The binder covers a patch of a DUF7253 domain-containing protein made up of an exposed β-strand, a short helix beside it and a few side chains from other strands. It is a nanobody, numbered here sequentially along its chain rather than by an antibody scheme. All structures and binding effects below are computed, not measured.

Target sequence: MSRFYGAIGFARQEQTAPGVYSDTIVEKDYRGELIQNMVRWDSKDSVNDDMRISNTLSIIADPYSQNHISEMRYVVWLGKKWKITSVTVERPRLKLELGGLYQ

Starting nanobody: EVQLQASGGGLVQAGGSLRLSCAASRSIFRLYYFGWYRQAPGKQRELVASINTDGLTVYPDSVKGRFAISRDNAENTVYLQMNSLKPEDTAVYYCNTRDFGGEEFWGQGTQVTVSS

Folding the sequences together gives this model.
Amino acid sequence: MSRFYGAIGFARQEQTAPGVYSDTIVEKDYRGELIQNMVRWDSKDSVNDDMRISNTLSIIADPYSQNHISEMRYVVWLGKKWKITSVTVERPRLKLELGGLYQ
Amino acid sequence: EVQLQASGGGLVQAGGSLRLSCAASRSIFRLYYFGWYRQAPGKQRELVASINTDGLTVYPDSVKGRFAISRDNAENTVYLQMNSLKPEDTAVYYCNTRDFGGEEFWGQGTQVTVSS
Repeated sequence: MSRFYGAIGFARQEQTAPGVYSDTIVEKDYRGELIQNMVRWDSKDSVNDDMRISNTLSIIADPYSQNHISEMRYVVWLGKKWKITSVTVERPRLKLELGGLYQ
Repeated sequence: EVQLQASGGGLVQAGGSLRLSCAASRSIFRLYYFGWYRQAPGKQRELVASINTDGLTVYPDSVKGRFAISRDNAENTVYLQMNSLKPEDTAVYYCNTRDFGGEEFWGQGTQVTVSS
């Protein structure tokens, strides 16, 4: 379990003209704990990298994250944007399941 | 203008499973948000599961690992798979959606009763 401090990206839907909508990215910094699970595949028999990292991030929620959960998109960690795939609400925390890279 | 039809409720013994369906009157591909809520007598309506257009799912801790929301764009339907049901899950279950303009639409409820 590792301390986390980093950005979470939210895609906020905004109306730019009547009937026209676009996404605006809002990044905010959060503190929390990262629970990292690593599943290793073919580590001794192949040069292919079949390792998977399964990560759960528990953040301390603030009013913005509580009111904009459905807009969550990614976590910035290790210099990359990681897609948020699921959120579990455990007041006062949000538990985020991380997947592959966010595009 | 979106109409939602919730179905699939019923009576089930503790430990059992149910699958709720929420059929939409138009394509759900362009709807921003779907949510399942429940309300037990004398209690406030509470979120049980939600899914957005990106596939992000949200659950309260009380149902994590037992309930799963999914969507089928071809069927214009959102599902709630409920496993390992407990008497505390007894409630009327409602589905709702939001369009991109932020307007909410609610379906009529379906009763779920879990006997001990």

At the outset, the binder's CDR2 loop and the framework after it run along the target strand from I84 to E90. CDR2 also reaches the target's helix at I69 and S70 and the nearby R73, while F100 in CDR3 rests on the target's Q13 and Y21. Every swap is made in the binder, on the best design so far, called the current lead.

## T57I and Y59F

Do T57I and Y59F leave binding intact? No, they are predicted to impair it severely, and no reliable complex forms. In the lead, both positions pair backbone to backbone with the target strand, and T57 also hydrogen bonds to the target's S86. Each swap removes a hydroxyl, but their effects cannot be separated.

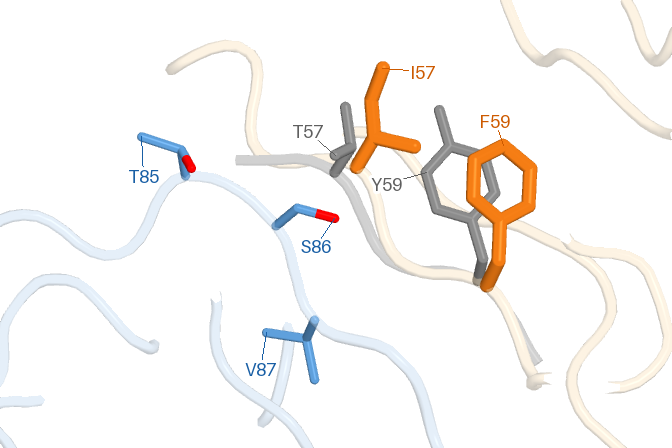
T57I and Y59F beside target T85, S86 and V87, with old side chains gray, new ones orange and target residues blue. Only one of the repeated predictions is pictured each time, with dashes for its possible hydrogen bonds; the text follows the consensus of the predictions, so the two can differ.

## I28L, D54G, T57L and F100Y

Do I28L, D54G, T57L and F100Y confer improved recognition of the target? No, predicted recognition is about the same. G54 gives up a salt bridge to the target's R73 and only grazes its K83. L57 keeps the backbone pairing and leans on the target's S86, Y100 packs where F100 does, and position 28 stays off the interface.

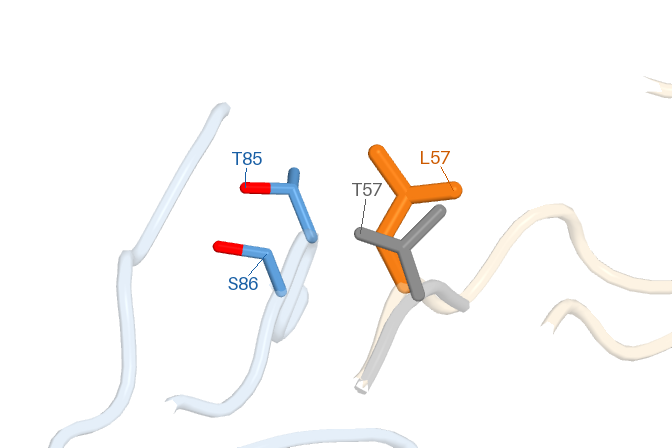
T57L beside target T85 and S86.

## Y59P and G101A

Do Y59P and G101A bring about stronger binding than the current lead's? No, modelled binding weakens sharply, with no dependable pose. Proline lacks a backbone NH, so it probably disrupts the pairing of Y59 with the target's V87 and V89. G101, which just brushes the target's Y21, changes too and may contribute.

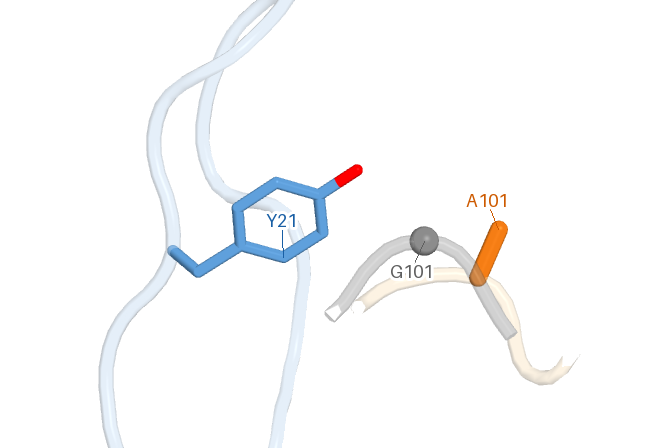
G101A near target Y21, overlaid on the earlier design's pose.

## D54S and Y59L

What consequence do D54S and Y59L have for binding? It is predicted to become much weaker, and the binder finds no settled position. Serine cannot make the salt bridge to the target's R73, but the variant with G54 manages without it. That casts suspicion on losing the tyrosine at 59.

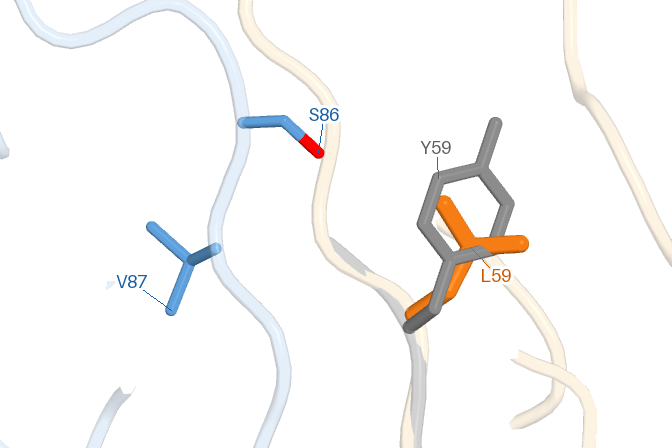
Y59L near target S86 and V87, overlaid on the earlier design's pose.

## T57L and F100Y

Compared with the current lead, does the T57L and F100Y variant bind better? Yes, predicted binding improves, and both swaps carry forward. L57 trades hydrogen bonds to the target's S86 for packing, while still pairing with its T85 and V87. Y100 keeps an aromatic ring against the target's Q13 and Y21 and adds a hydrogen bond to Q13, plausibly through its hydroxyl. Either swap could supply the gain, which I28L, D54G or both apparently cancel in the earlier variant.

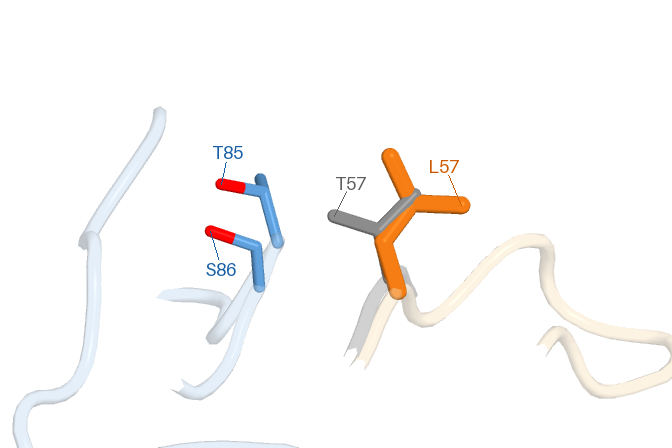
T57L next to target T85 and S86.

## N52V and V58I

Do N52V and V58I leave binding intact? Yes, it is essentially untouched in the model, and the lead stays. V52 packs against the target's S70, where N52 hydrogen bonds to the backbone. The larger I58 keeps the target's I69 but contacts S70 in place of V87. The exchanges seem to balance.

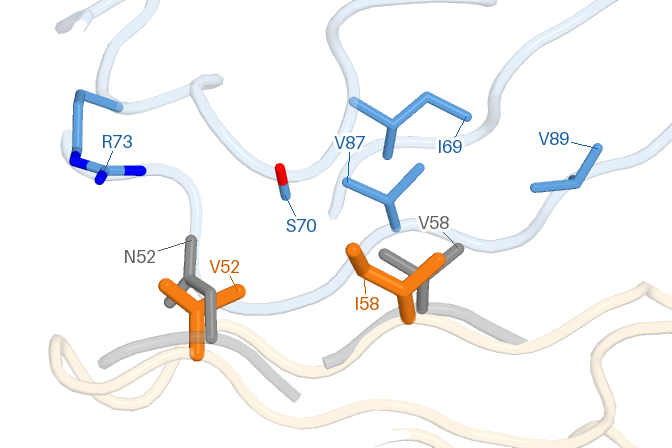
V58I and N52V among target I69, S70, R73 and V87.

## L56S and Y59P

Do L56S and Y59P confer improved recognition? No, predicted recognition worsens greatly, leaving no credible complex. L56 spans the target's S70 and I84 to S86, a space that small, polar serine would probably fill poorly. Proline again threatens the strand pairing, so either swap could be responsible.

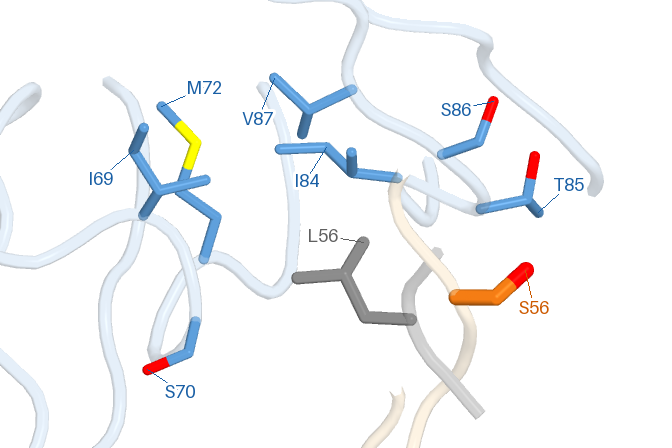
L56S near target S70, I84, T85 and S86, overlaid on the earlier design's pose.

## V58I and Y59N

Do V58I and Y59N bring about stronger binding than the lead's? No, computed binding is far weaker and the pose is uncertain. Since I58 is tolerated alongside V52, Y59N is the likelier cause. Y59 bonds to the target through its backbone, so its contacts do not explain why the side chain would matter.

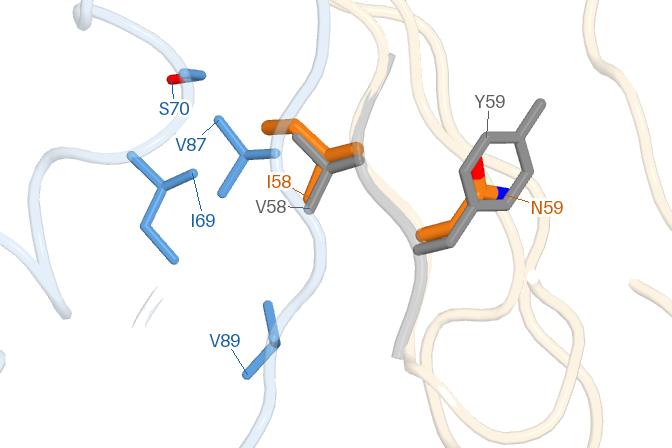
V58I and Y59N near target I69, S70, V87 and V89.

## N52V, D54S, V58I and D99T

What consequence do N52V, D54S, V58I and D99T have for binding? It is predicted to become stronger, and this variant takes the lead. V52 and I58 again pack on the target's helix, while the binder's Y33 loses its packing on S70. S54 rests against the target's R73 without a salt bridge, and position 99 has no lasting contact before or after. N52V and V58I make no difference as a pair, so the gain seems to need D54S, D99T or both. Each removes a negative charge, though the contacts do not show why that would help.

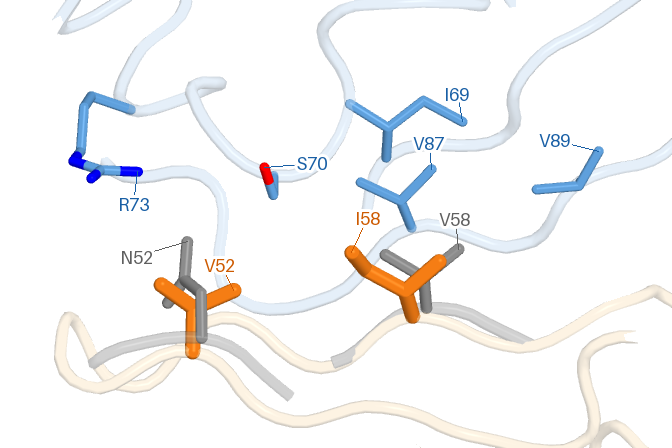
V58I and N52V beside target I69, S70, R73 and V87.

## L57Q and Y59T

Against the current lead, does the L57Q and Y59T variant bind better? No, predicted binding declines steeply, with no trustworthy pose. Both swaps put polar side chains on the stretch that pairs with the target strand. Glutamine may pack less well than leucine on the target's S86, but the repeated trouble at 59 makes Y59T a strong suspect.

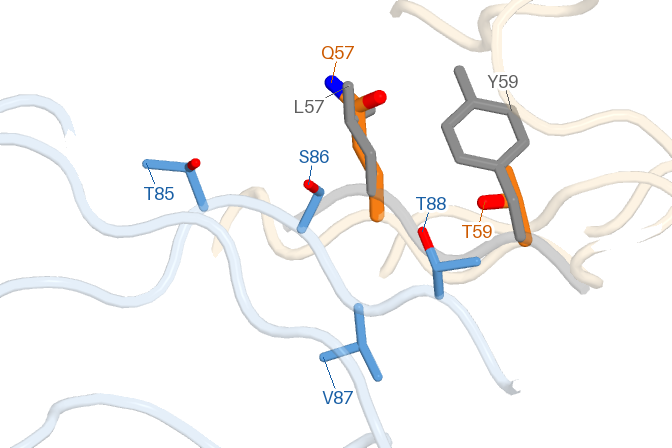
L57Q and Y59T along target T85, S86, V87 and T88.

## F29S and T53N

Do F29S and T53N leave binding intact? Yes, and they are predicted to improve it, so both join the lead. Position 29 stays clear of the target, and N53 merely skims the target's R73, where T53 has no steady contact. The binder's Y32 newly packs on the target's Q13. A small shift in CDR1 might account for that, but neither swap can take the credit alone.

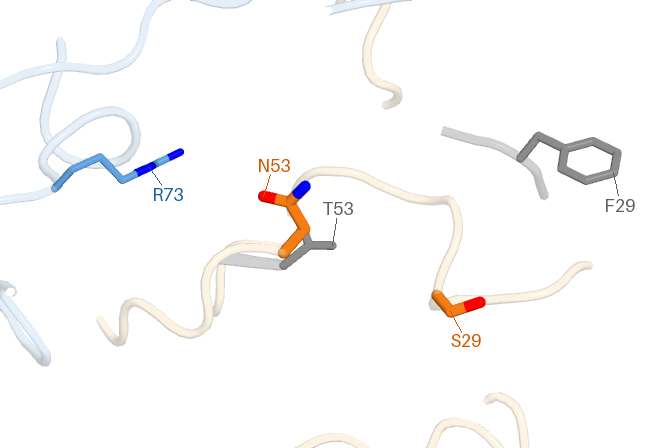
T53N and F29S, with target R73.

## Y32E, N53Q, L56I and R98A

Do Y32E, N53Q, L56I and R98A confer improved recognition? No, modelled recognition is far worse, and no convincing complex emerges. Glutamate replaces a tyrosine that packs on the target's Q13 and hydrogen bonds to its S70 backbone. Isoleucine branches closer to the backbone than L56 and may fit badly. N53 and R98 make only glancing contacts, yet cannot be cleared of blame.

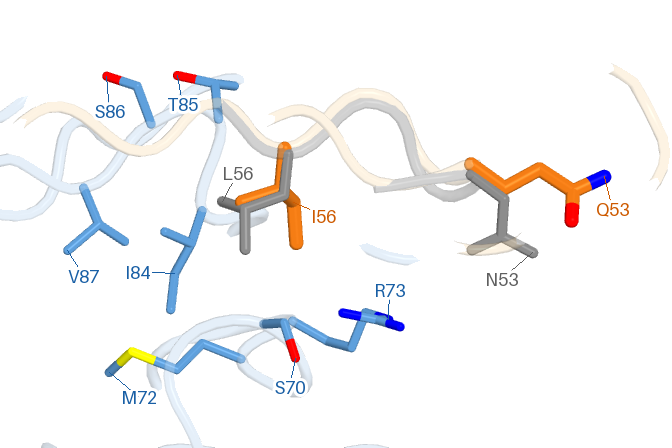
L56I and N53Q near target S70, R73, I84 and S86, overlaid on the earlier design's pose.

## R30D and E104Q

Do R30D and E104Q bring about stronger binding? No, predicted binding roughly matches the lead's, and neither is kept. One reverses a charge and the other removes one, but both lack steady contact with the target before and after.

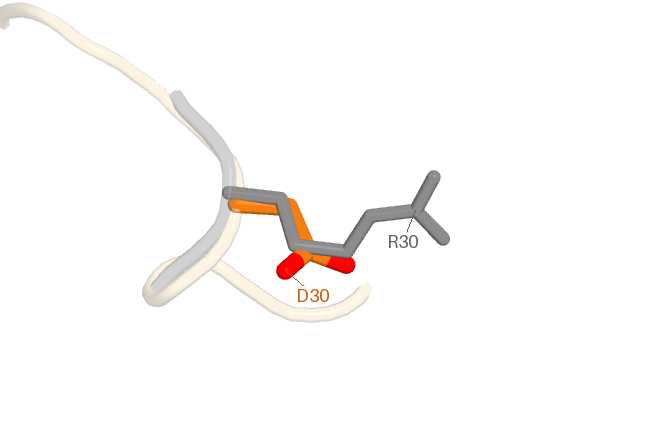
R30D, with no target residue close enough to draw.

## Y32F, Y33K, L56R and L57K

What consequence do Y32F, Y33K, L56R and L57K have for binding? It is expected to become much weaker, with no reliable pose. F32 lacks the hydroxyl that probably bonds to the target's S70 backbone. The other swaps add positive charges, and those at 56 and 57 replace leucines that pack on the target. Repulsion from the target's R73 is also possible.

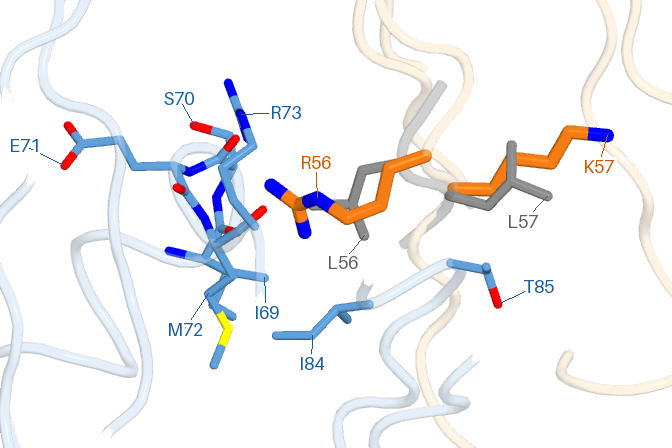
L56R and L57K near target S70, R73, I84 and T85, overlaid on the earlier design's pose.

## R30D and F34M

Compared with the lead, does the R30D and F34M variant bind better? No, predicted binding is on a par, and the lead stands. Neither position holds a contact with the target, and methionine keeps 34 hydrophobic, which may be why it is tolerated.

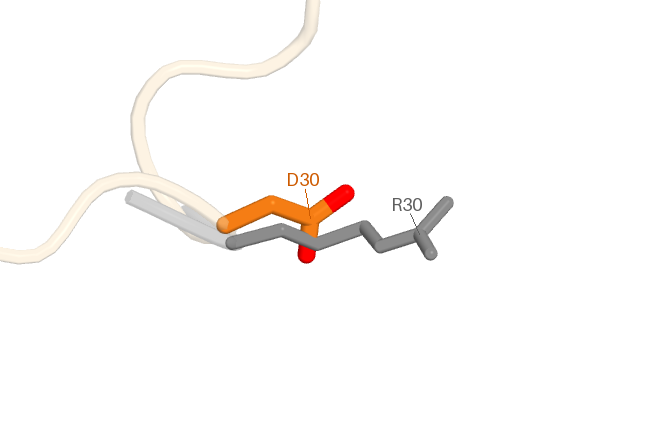
R30D, with no target residue within drawing range.

## R30D and R98K

Do R30D and R98K leave binding intact? Yes, computed binding is essentially untouched, so the lead remains. D30 is again away from the target. K98 loses arginine's faint touch on the target's S70 but remains long and positively charged.

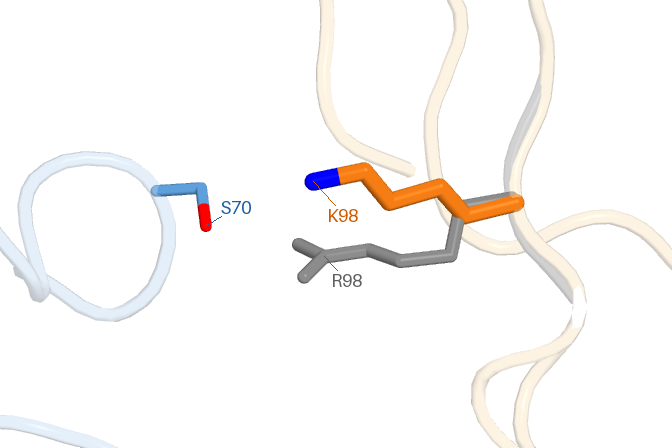
R98K near target S70.

## I58M, R98D, Y100W and G101Y

Do I58M, R98D, Y100W and G101Y confer improved recognition? No, predicted recognition falls off badly, and the binder cannot be placed with confidence. Flexible methionine replaces I58 against the target's helix, the charge at 98 reverses, and bulkier rings may crowd the target's Q13 and Y21. No single cause can be picked out.

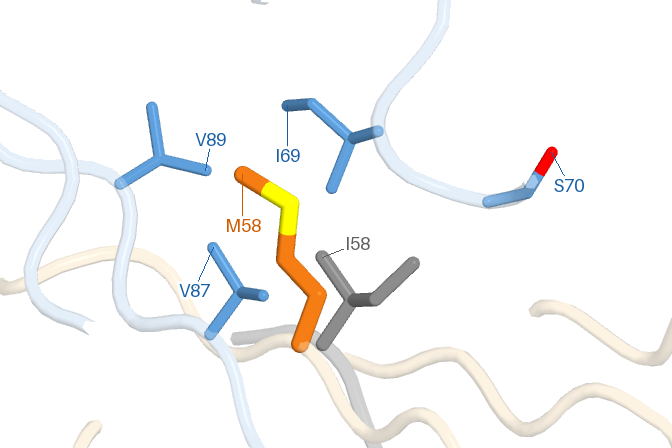
I58M near target I69, S70 and V87, overlaid on the earlier design's pose.

## R30D and R98V

Do R30D and R98V bring about stronger binding than the lead's? No, modelled binding weakens drastically, with no dependable complex. R30D appears harmless in other variants, which points to R98V. R98 hardly reaches the target's S70, so its length or charge may instead help shape CDR3.

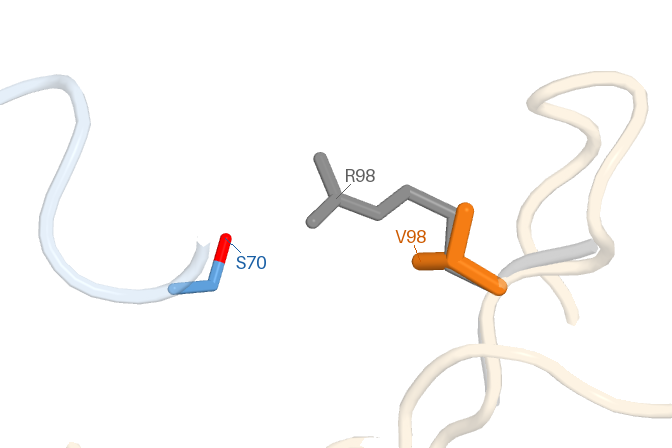
R98V near target S70, overlaid on the earlier design's pose.

## V52N, I58F, Y59I and Y100H

What consequence do V52N, I58F, Y59I and Y100H have for binding? It is predicted to become far weaker, without a settled pose. N52 works in earlier leads, so the others are likelier causes. F58 may crowd the target's I69 and S70, H100 offers a smaller ring to its Q13 and Y21, and Y59 is once more replaced.

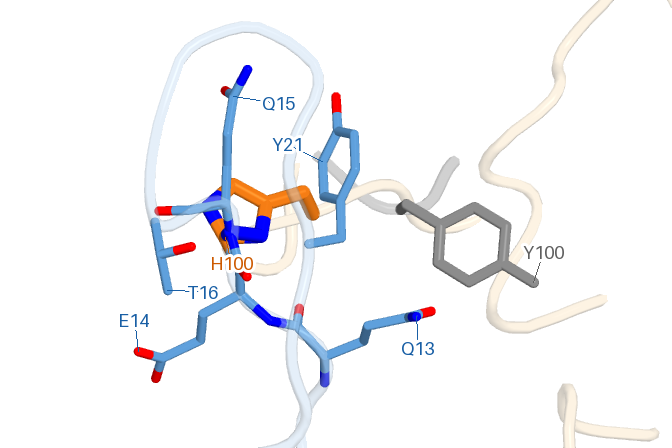
Y100H near target Q13, Q15 and Y21.

## What this target wants

The best design carries F29S, N52V, T53N, D54S, T57L, V58I, D99T and F100Y. It is predicted to bind far better than the start, with a confidently modelled interface.

Final nanobody: EVQLQASGGGLVQAGGSLRLSCAASRSISRLYYFGWYRQAPGKQRELVASIVNSGLLIYPDSVKGRFAISRDNAENTVYLQMNSLKPEDTAVYYCNTRTYGGEEFWGQGTQVTVSS

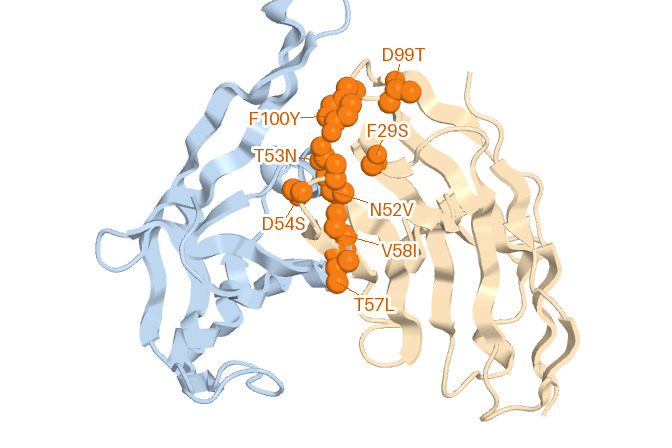
The final complex, with the target pale blue, the binder pale orange and side chains that differ from the start as orange spheres.

The predictions favor a binder that pairs backbone to backbone with the target strand: L57 with T85 and V87, Y59 with V87 and V89, and D61 with V89. The binder's K64 adds packing on the target's T88, while D61 sits near the like-charged target E90, an untested mismatch.

Around that pairing, they favor aliphatic side chains: L56 between the target's strand and helix, L57 on its S86, and V52 and I58 against the helix. Tyrosines at binder positions 32 and 100 combine packing on the target's Q13 with further contacts to S70 and Y21, respectively. Small, neutral S54 suffices beside the target's R73.

The predictions argue against replacing the binder's Y59, L56 or Y32, since every such variant loses its pose, although none of those swaps is tested alone. They also favor keeping a long, positive side chain at 98, and avoiding added charge at 56 and 57 or extra bulk at 100 and 101, with the same caveat.